# Designing a binder for a tyrosine, an acidic patch and a loop on a DUF488 family protein

The target is a DUF488 family protein from Muribaculaceae, and the binder is an 87-residue helical minibinder. The site sets three chemical demands side by side. An exposed tyrosine and nearby nonpolar side chains offer a surface to cover, acidic residues on the same helix call for positive charge, and a neighbouring loop presents backbone groups that need hydrogen-bonding partners. Both the structures and the binding outcomes here are computed predictions, not measurements, so experiments could tell a different story.

Target: MKIYTSYFGNAKALAKEGIKIVSIACWQPRFLSVPVVMSDVAPTPWMVKKASHQQYLDAYRQILSRLDPYEFIERLERTCGGSDVALCCYEKPDDFCHRHLLAQYLTQQTGVEIKEFVSTPPAPKKPEKIEPPSLFDDL

Starting design: GIVREIMRLVLSMSEEQAFRALRELASDPRFAKFYRHMRIHIRVLAEQMTRTAARAFLNEMRKMLRSPDGREFLERFLRALRRVAAQ

The predicted pose of the binder on its target:
């Protein structure tokens, strides 16, 4: 079982590759029938609507501190029938999202590598510049 | 030490061989958590033989050594691995 991170905008590409969507969002999208939801790793309504960025990080780290990473991986395997899975929320790949914090936690704890899903697009000659500004490049 | 020897044997055999050794420990309820953790790490290593996977496995086995049941689990697992490796 391969584990990806992705977002709901990739639903068609994920389905084409046989990758099962696992929602970790606080609310489910209306435009998509989501088969699997893991609400224990979703942010709370307060985190989404009210929390500052720092409060959000602290709250999500608390959620992760209570997560058994081995039980979570087994639950993915059991619930998804051993299919490849994508941990999905709303945010685009370059935006901050709790899915990347969850993926980092699972990798740190179990060594499983989790990557953002990249569909194999038709080879477009040259897309326009569509990168969001990286406003956070202390790297 | 015991952790390095387990790692050496697991890396030197197939996933199926390592699971055959692990299944000998499946019936003891004292080992249920250790069995679950070991199963996940063996699979991760088999799918993704990386330094990250190896480090996470070593770290988990070191945590197991902190308890008498975890130490007994690793000792029995090492013995099973050696028997499988000799076949």
């Amino acid at each position: 079982m391969k584990i990806y991170t992705s977002y709901f905008g990739n639903a068609k590409a994920l389905a084409k590759e046989g990758i099962k969507i696992v929602s970790i969002a606080c609310w489910q999208p209306r435009f998509l029938s989501v088969p699997v939801v893991m609400s224990d790793v979703a942010p709370t309504p307060w985190m989404v609507k009210k929390a500052s960025h720092q409060q959000y990080l602290d709250a999500y780290r608390q959620i992760l501190s209570r997560l058994d990473p081995y039980e979570f991986i087994e639950r993915l395997e059991r619930t998804c029938g051993g299919s490849d899975v994508a941990l999905c929320c709303y945010e685009k790949p370059d935006d901050f999202c709790h899915r990347h914090l969850l993926a980092q936690y699972l990798t740190q704890q179990t060594g499983v590598e989790i990557k953002e899903f990249v569909s194999t697009p038709p080879a477009p000659k040259k897309p326009e510049k569509i990168e969001p500004p990286s406003l956070f490049d202390d790297l | 030490g015991i952790v390095r020897e387990i790692m050496r044997l697991v890396l030197s055999m197939s996933e199926e061989q390592a699971f055959r050794a692990l299944r000998e420990l499946a019936s003891d309820p004292r080992f249920a958590k250790f069995y679950r953790h070991m199963r996940i790490h063996i699979r991760v290593l088999a799918e993704q033989m990386t330094r990250t996977a190896a480090r996470a496995f070593l770290n988990e086995m070191r945590k197991m050594l902190r308890s008498p049941d975890g130490r007994e689990f690793l000792e029995r697992f090492l013995r099973a691995l050696r028997r499988v490796a000799a076949q």

In the starting model, helix 3 of the binder does most of the work. Binder Arg36 and Arg43 form salt bridges with target Glu74 and Glu77. His37, Ile40 and His41 cover target Tyr70, while Val44 and Gln48 reach the loop at Gly111, Val112 and Glu113. On helix 4, Ala56 meets Thr110 and Glu60 hydrogen-bonds to Tyr70. This design is the first reference.

## Ile40→Leu/Met49→Gly/Phe57→Met/Phe77→Leu

This variant is more likely to bind, by the model, and becomes the reference with all four edits. Ile40 sits against target Tyr70 and Ile73; Leu40 keeps both and adds Thr110. The other three positions have no steady target contact before or after. Arg36 loses its packing against Tyr70 and Glu74. Leucine's different shape may suit this nonpolar spot, but the edits come together, so none can be credited alone.

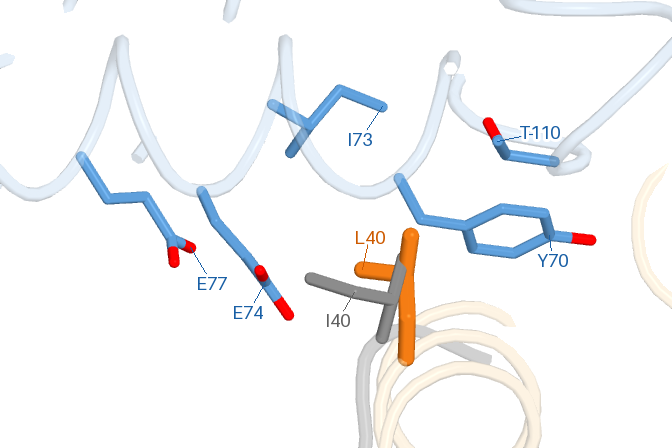
Close-up of Ile40→Leu near target Tyr70, Ile73, Glu74, Glu77 and Thr110, with the old side chain gray, the new one orange and target residues blue. These views use one predicted model apiece and draw its polar contacts as dashes; the text goes by what most predictions agree on, which may be fewer bonds.

## Phe19→Gln/Phe34→His/Ala46→Lys

Predicted affinity rises again, and these three edits also carry forward. None of the positions, on helices 2 and 3, has a steady target contact in either model, so the contacts do not explain the gain. The new reference does show a broader interface than the starting design: on helix 1, Arg4 lies against target Phe136 and Leu139, Met7 against Phe136, and Leu11 against Ile130. Arg39 forms a salt bridge with Glu74, and Arg36 bridges both Asp68 and Glu74.

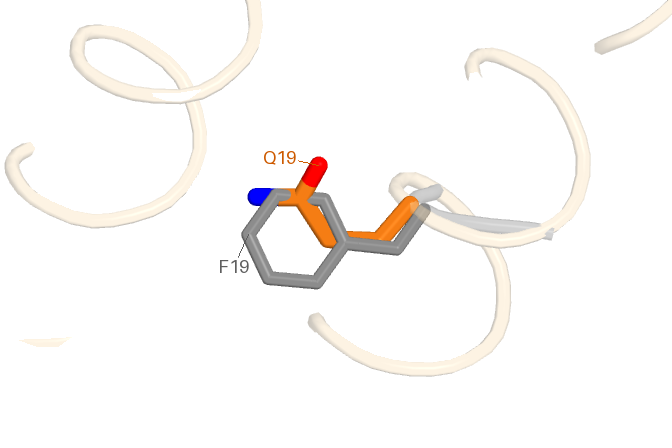
Close-up of Phe19→Gln, with the old binder laid onto the new pose and no target residue near enough to be drawn.

## Met7→Ile/Arg39→Asn/Thr50→Ile

The model predicts much weaker binding, and the reference stays. Met7 loses target Phe136 on becoming isoleucine, and Asn39 no longer holds Glu74. Thr50, in a loop, gives up slight contacts with Glu128 and Ile130, and unedited Gln48 loses its hydrogen bond to the backbone of Gly111. The missing charge at position 39 is a likely contributor, since neutral asparagine cannot form a salt bridge.

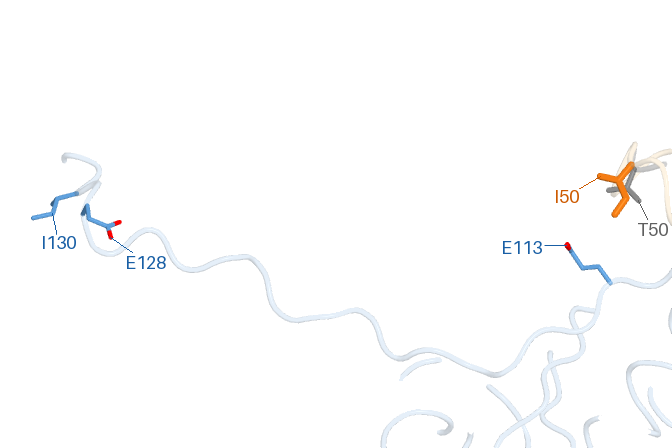
Close-up of Thr50→Ile near target Glu113, Glu128 and Ile130.

## Arg4→Ser/His41→Arg/Arg43→Leu/Glu60→Gln

This variant is far less likely to bind, by the model, so the reference is unchanged. The prediction settles on no reliable bound arrangement, leaving no new contacts to interpret. At stake are Arg4 against target Phe136 and Leu139, His41 on Tyr70 and Thr110, the Arg43 salt bridge with Glu77, and the Glu60 hydrogen bond to Tyr70. Leucine removes the charge that pairs with Glu77, a plausible part of the loss.

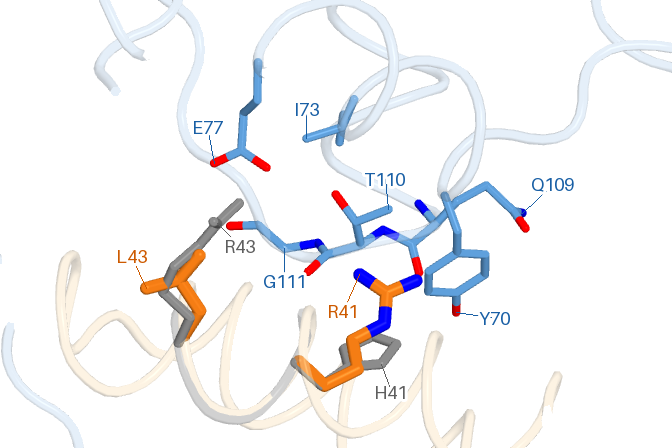
Close-up of His41→Arg and Arg43→Leu, laid onto the earlier design's pose, near target Tyr70, Ile73, Glu77, Gln109, Thr110 and Gly111.

## Arg4→Met/His37→Tyr/Leu40→Gln

Predicted affinity falls sharply, and the reference holds. Yet hydrogen bonds are gained: Tyr37 still covers target Tyr70 and now bonds to Asp68, while Gln40 bonds to Glu74 and to the backbone of Tyr70. Against that, Gln40 loses Thr110, and Met4 loses Phe136 and Leu139. The new polar contacts may not repay the nonpolar cover given up at position 40.

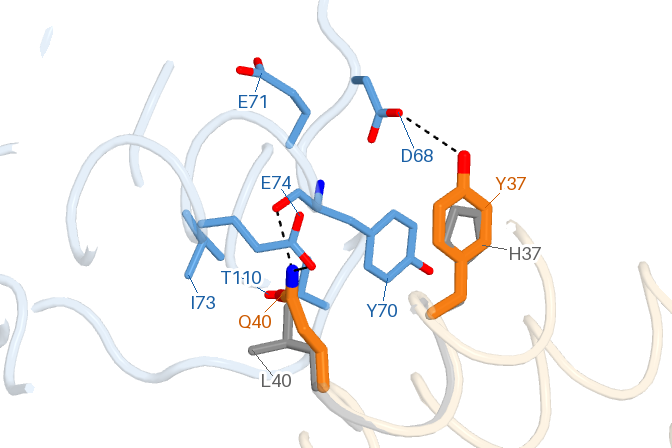
Close-up of Leu40→Gln and His37→Tyr near target Asp68, Tyr70, Glu71, Ile73, Glu74 and Thr110.

## Arg4→Ile/Arg43→Lys/Gln48→Asp

The variant is predicted to impair binding, a plain rather than drastic drop, and the reference remains. Lys43 preserves the salt bridge with target Glu77. Ile4 makes no steady contact, the pose shifts, and position 48 changes character: Gln48 bonds to the backbone of Gly111 and Glu113 and rests on Val112, whereas Asp48 brings a negative charge close to Glu113. Repulsion between like charges is a reasonable suspect.

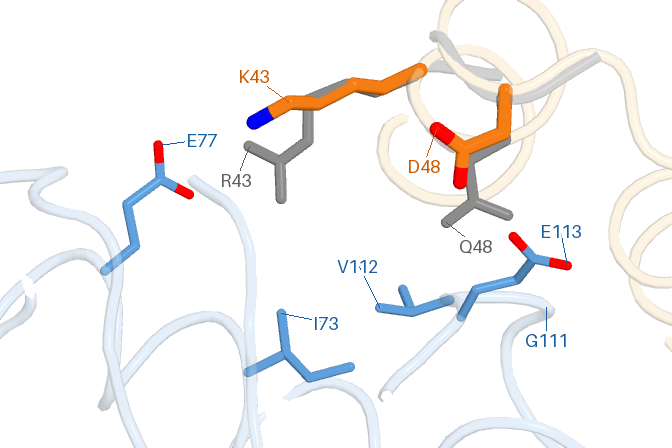
Close-up of Gln48→Asp and Arg43→Lys near target Ile73, Glu77, Gly111, Val112 and Glu113.

## Arg39→Leu/Leu45→Ile/Gln48→Glu

By the model, this variant is less likely to bind, and the reference stands. Leu39 drops the salt bridge with target Glu74, and Ile45 loses a marginal contact with Ile130. Glu48 still lies against Glu113 but loses its backbone hydrogen bonds and Val112. Again an acid sits beside an acid, which probably costs something, though the lost charge at position 39 could matter as much.

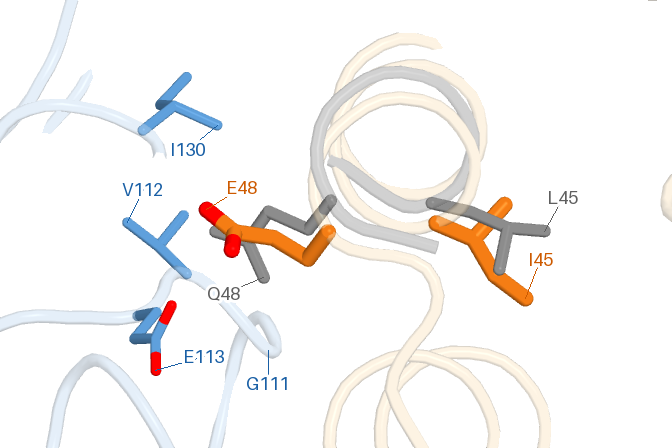
Close-up of Gln48→Glu and Leu45→Ile near target Gly111, Val112, Glu113 and Ile130.

## Leu11→Tyr/Arg43→Ile/Leu58→Phe

A large fall in predicted affinity follows, and nothing is carried forward. Tyr11 loses target Ile130, Phe58 loses Leu139, and Ile43 loses the salt bridge with Glu77. Unedited Arg39 also lets go of Glu74. The aromatic replacements are bulkier than leucine and may not fit the same spaces, but the lost charge at position 43 is an equally open explanation.

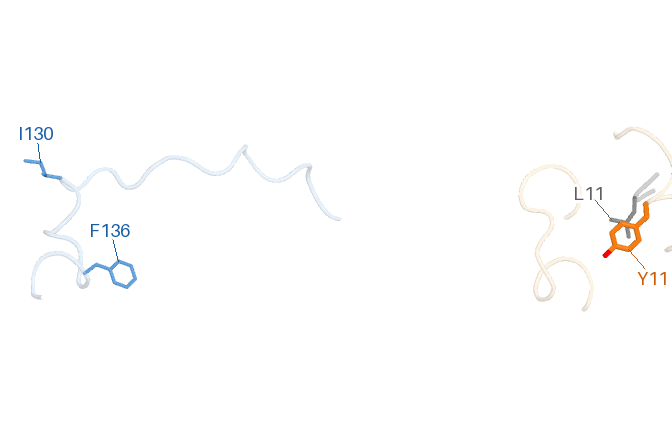
Close-up of Leu11→Tyr near target Ile130 and Phe136.

## Arg36→His/Arg39→Tyr/Val44→Ser/Lys63→Pro

This variant is predicted to bind far less well, so the reference is kept. No dependable complex emerges from the model. In the reference, Arg36 bridges target Asp68 and Glu74, Arg39 also bridges Glu74, Val44 covers Gly111 and Val112, and Lys63 only grazes Gln109. Proline tends to disrupt a helix, so position 63 may hurt through the binder's own fold, alongside the changes at the charged positions.

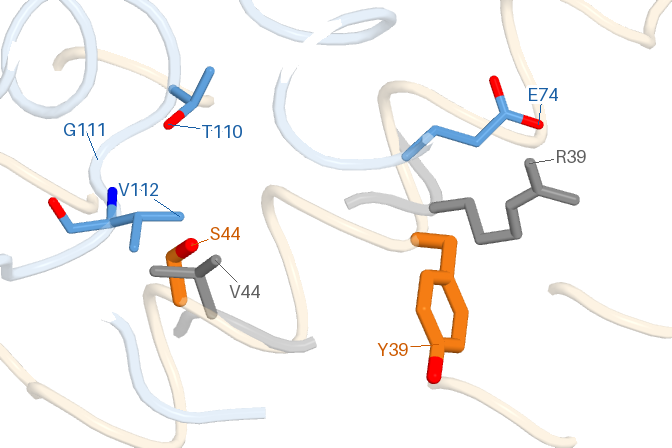
Close-up of Val44→Ser and Arg39→Tyr near target Glu74, Thr110, Gly111 and Val112.

## Leu11→Val/Arg36→Asn/Gln48→Met/Ala54→Lys

The model puts this variant far below the reference, which does not change. The pose shifts. Val11 and Lys54 both lose target Ile130, and Asn36 loses Asp68 and Glu74. Met48 stays against Glu113 but gives up the backbone hydrogen bonds and Val112. Methionine's side chain cannot replace glutamine's polar role at the loop, one likely cost among several.

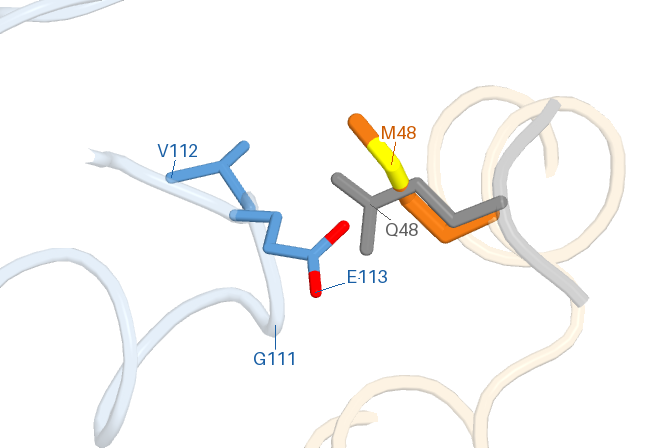
Close-up of Gln48→Met near target Gly111, Val112 and Glu113.

## Leu40→Arg/Arg43→Asp/Val44→Pro/Ala53→Gly

Binding is predicted to be severely impaired, and the reference survives intact. The model offers no trustworthy pose. Leu40 normally covers target Tyr70, Ile73 and Thr110, Arg43 pairs with Glu77, Val44 meets Gly111 and Val112, and Ala53 lightly touches Gly111. Asp43 would replace attraction to Glu77 with repulsion, and Pro44 is a poor fit within a helix; either could do damage.

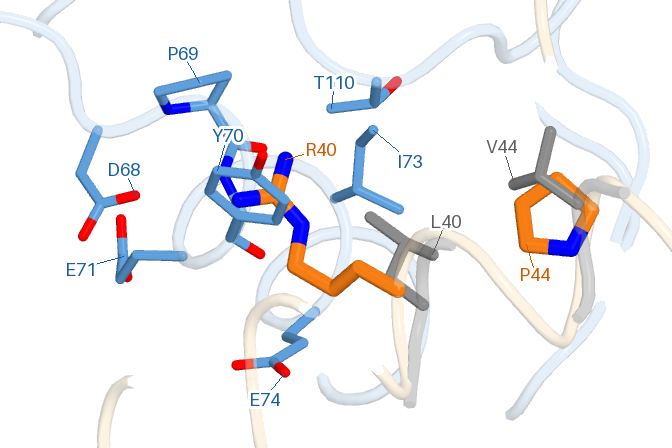
Close-up of Leu40→Arg and Val44→Pro, laid onto the earlier design's pose, near target Asp68, Pro69, Tyr70, Glu71, Ile73, Glu74 and Thr110.

## Arg4→Gln/Ala53→Leu/Arg62→Asn

Predicted affinity drops by a wide margin; the reference is retained. Again the bound arrangement is unresolved. Arg4 rests on target Phe136 and Leu139 in the reference, while Ala53 and Arg62 make only light contact with Gly111 and Leu139. Leucine is considerably larger than alanine and may crowd the loop, though the model cannot separate that from the change at Arg4.

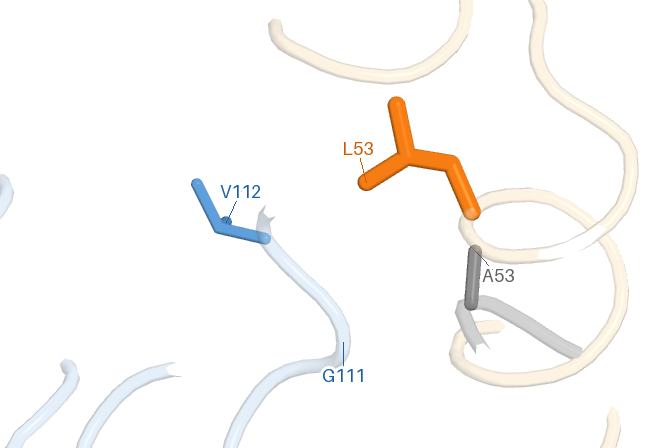
Close-up of Ala53→Leu near target Gly111 and Val112.

## Leu40→Glu/Thr50→Ser/Arg51→Lys

The variant is much less likely to bind, by the model, and the reference stays in place. Glu40 keeps target Tyr70 but loses Ile73 and Thr110. Ser50 trades faint contacts with Glu128 and Ile130 for one with Glu113, and Lys51 loses its own faint touches on Glu128 and Ile130. The pose shifts, costing Arg43 its salt bridge with Glu77 and Val44 its contact with Val112. A negative charge at position 40 suits neither the nonpolar contacts nor the acidic surroundings.

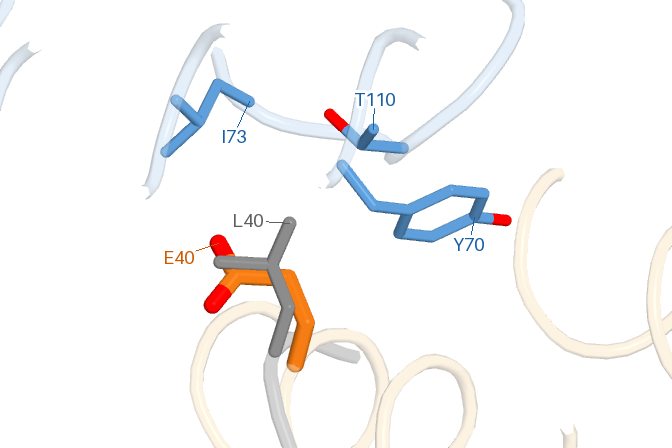
Close-up of Leu40→Glu near target Tyr70, Ile73 and Thr110.

## Val44→Ser/Gln48→Leu/Ala56→Tyr

Binding is predicted to weaken greatly, so no edit is adopted. No firm pose is found. The reference has Val44 on target Gly111 and Val112, Gln48 bonded to the backbone of Gly111 and Glu113, and Ala56 against Thr110. Tyrosine is far bulkier than alanine and may not fit there, but Leu48 also removes a hydrogen-bonding side chain.

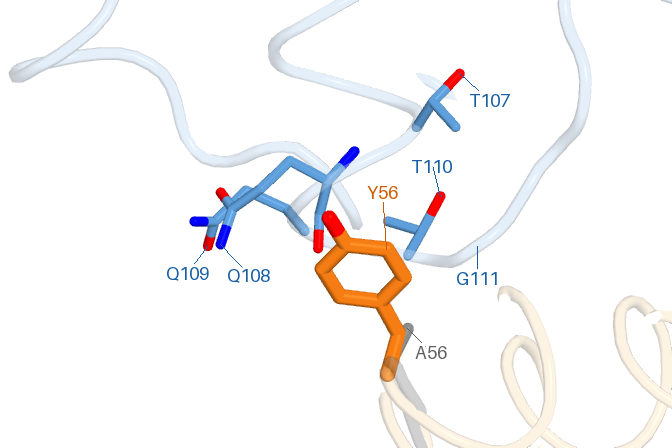
Close-up of Ala56→Tyr, laid onto the earlier design's pose, near target Thr107, Gln108, Gln109, Thr110 and Gly111.

## Ala53→Ser/Ala56→Gly/Glu60→Asp

This variant falls far short of the reference in predicted binding, and the reference continues. Asp60 keeps the hydrogen bond to target Tyr70, and Ser53 still grazes Gly111. Gly56 touches Thr110 and Gly111 only lightly. As the pose shifts, Leu40 gains Val112, while Thr50 and Thr52 gain Glu113; Val44 loses Gly111, and Gln48 loses its bond to Gly111 and its contact with Val112. Glycine's missing side chain and greater flexibility may contribute.

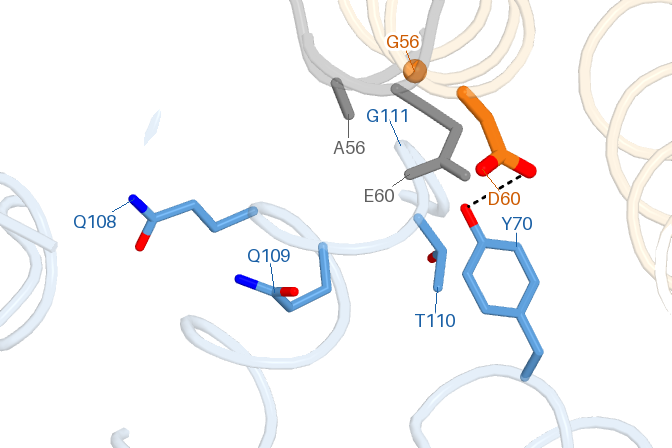
Close-up of Ala56→Gly and Glu60→Asp near target Tyr70, Gln108, Gln109, Thr110 and Gly111.

## Arg8→Val/Arg39→Lys/Glu60→Asp

Here the model predicts a plain loss of affinity, leaving the reference as it was. Asp60 again holds its hydrogen bond to target Tyr70, and position 8 has no steady target contact either way. The visible loss is at position 39, where lysine keeps the positive charge but not the salt bridge with Glu74. Charge alone may not suffice there; reach and shape could matter too.

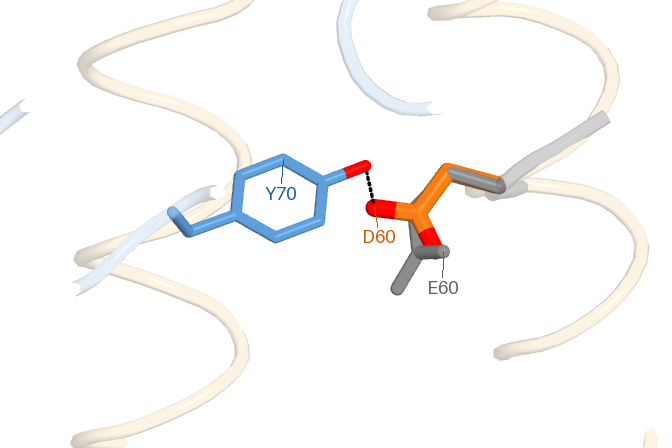
Close-up of Glu60→Asp near target Tyr70.

## His37→Asn/Leu40→Arg/Leu45→Gly/Lys63→Gly

Much weaker binding is predicted, and the reference persists. The model gives no reliable placement. His37 and Leu40 cover target Tyr70 in the reference, with Leu40 also reaching Ile73 and Thr110; Leu45 and Lys63 only brush Ile130 and Gln109. Asn37 lacks an aromatic ring to set against Tyr70, while two glycines may loosen the helices.

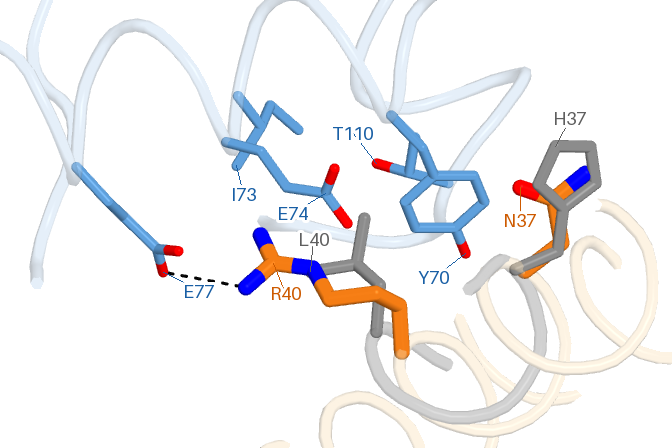
Close-up of Leu40→Arg and His37→Asn near target Tyr70, Ile73, Glu74, Glu77 and Thr110.

## Leu11→Thr/Arg36→Ala/Val44→Ile/Ala56→Leu

The predicted outcome is far worse than the reference, which is not replaced. No bound pose can be trusted. Leu11 normally meets target Ile130, Arg36 bridges Asp68 and Glu74, Val44 covers Gly111 and Val112, and Ala56 sits on Thr110. Ala36 removes a positive charge facing two acids, a probable cost, but the added bulk at positions 44 and 56 cannot be ruled out.

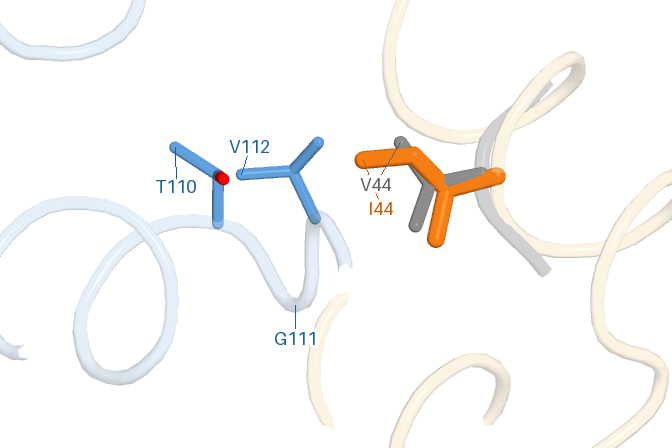
Close-up of Val44→Ile near target Thr110, Gly111 and Val112.

## The best design

The overall best is the variant made by Phe19→Gln/Phe34→His/Ala46→Lys on top of Ile40→Leu/Met49→Gly/Phe57→Met/Phe77→Leu. It is predicted to bind far better than the starting design.

Final design: GIVREIMRLVLSMSEEQAQRALRELASDPRFAKHYRHMRLHIRVLKEQGTRTAARAMLNEMRKMLRSPDGREFLERLLRALRRVAAQ

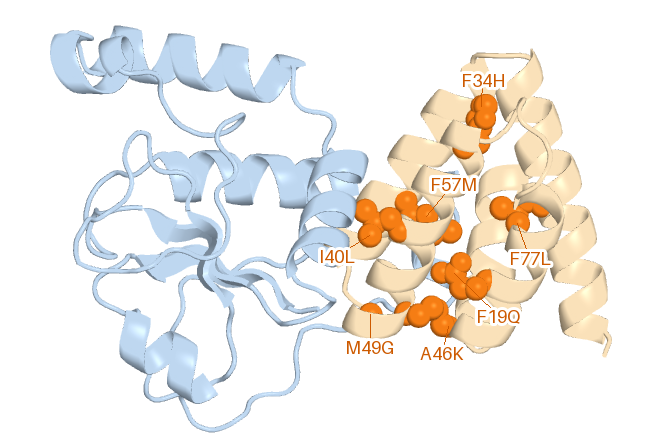
The whole final complex, with the target pale blue, the binder pale orange and the side chains that differ from the start shown as orange spheres.

## What this target wants from a binder

The predictions favor a nonpolar residue at position 40, against target Tyr70, Ile73 and Thr110. Leucine appears in the best design, while every variant with glutamine, glutamate or arginine there fares far worse, always alongside other edits. They also favor keeping His37 and His41 around Tyr70.

Positive charge belongs opposite the acids: Arg36 for Asp68 and Glu74, Arg39 for Glu74, and Arg43 for Glu77. Lysine keeps the bridge at 43 but not at 39, and both variants lose predicted affinity, so arginine is the safer choice.

At the loop, Gln48 pairs a polar group with the backbone of Gly111 and Glu113. Acids there risk repulsion, and methionine or leucine gives up that polar role. Val44 and Ala56 are best left alone: smaller, larger and more polar replacements all appear in losing variants, though none is tested by itself.

Along the edge, the predictions favor Arg4, Met7, Leu11 and Leu58 against Phe136, Ile130 and Leu139. Glu60 is less clear, because aspartate keeps its hydrogen bond to Tyr70 in variants that still lose. Above all, avoid proline or glycine within the contact helices, negative charge near the acids, and trading nonpolar cover for a few extra hydrogen bonds. Finally, some predicted gains come with edits away from the interface, so those positions deserve attention even when contacts cannot explain them.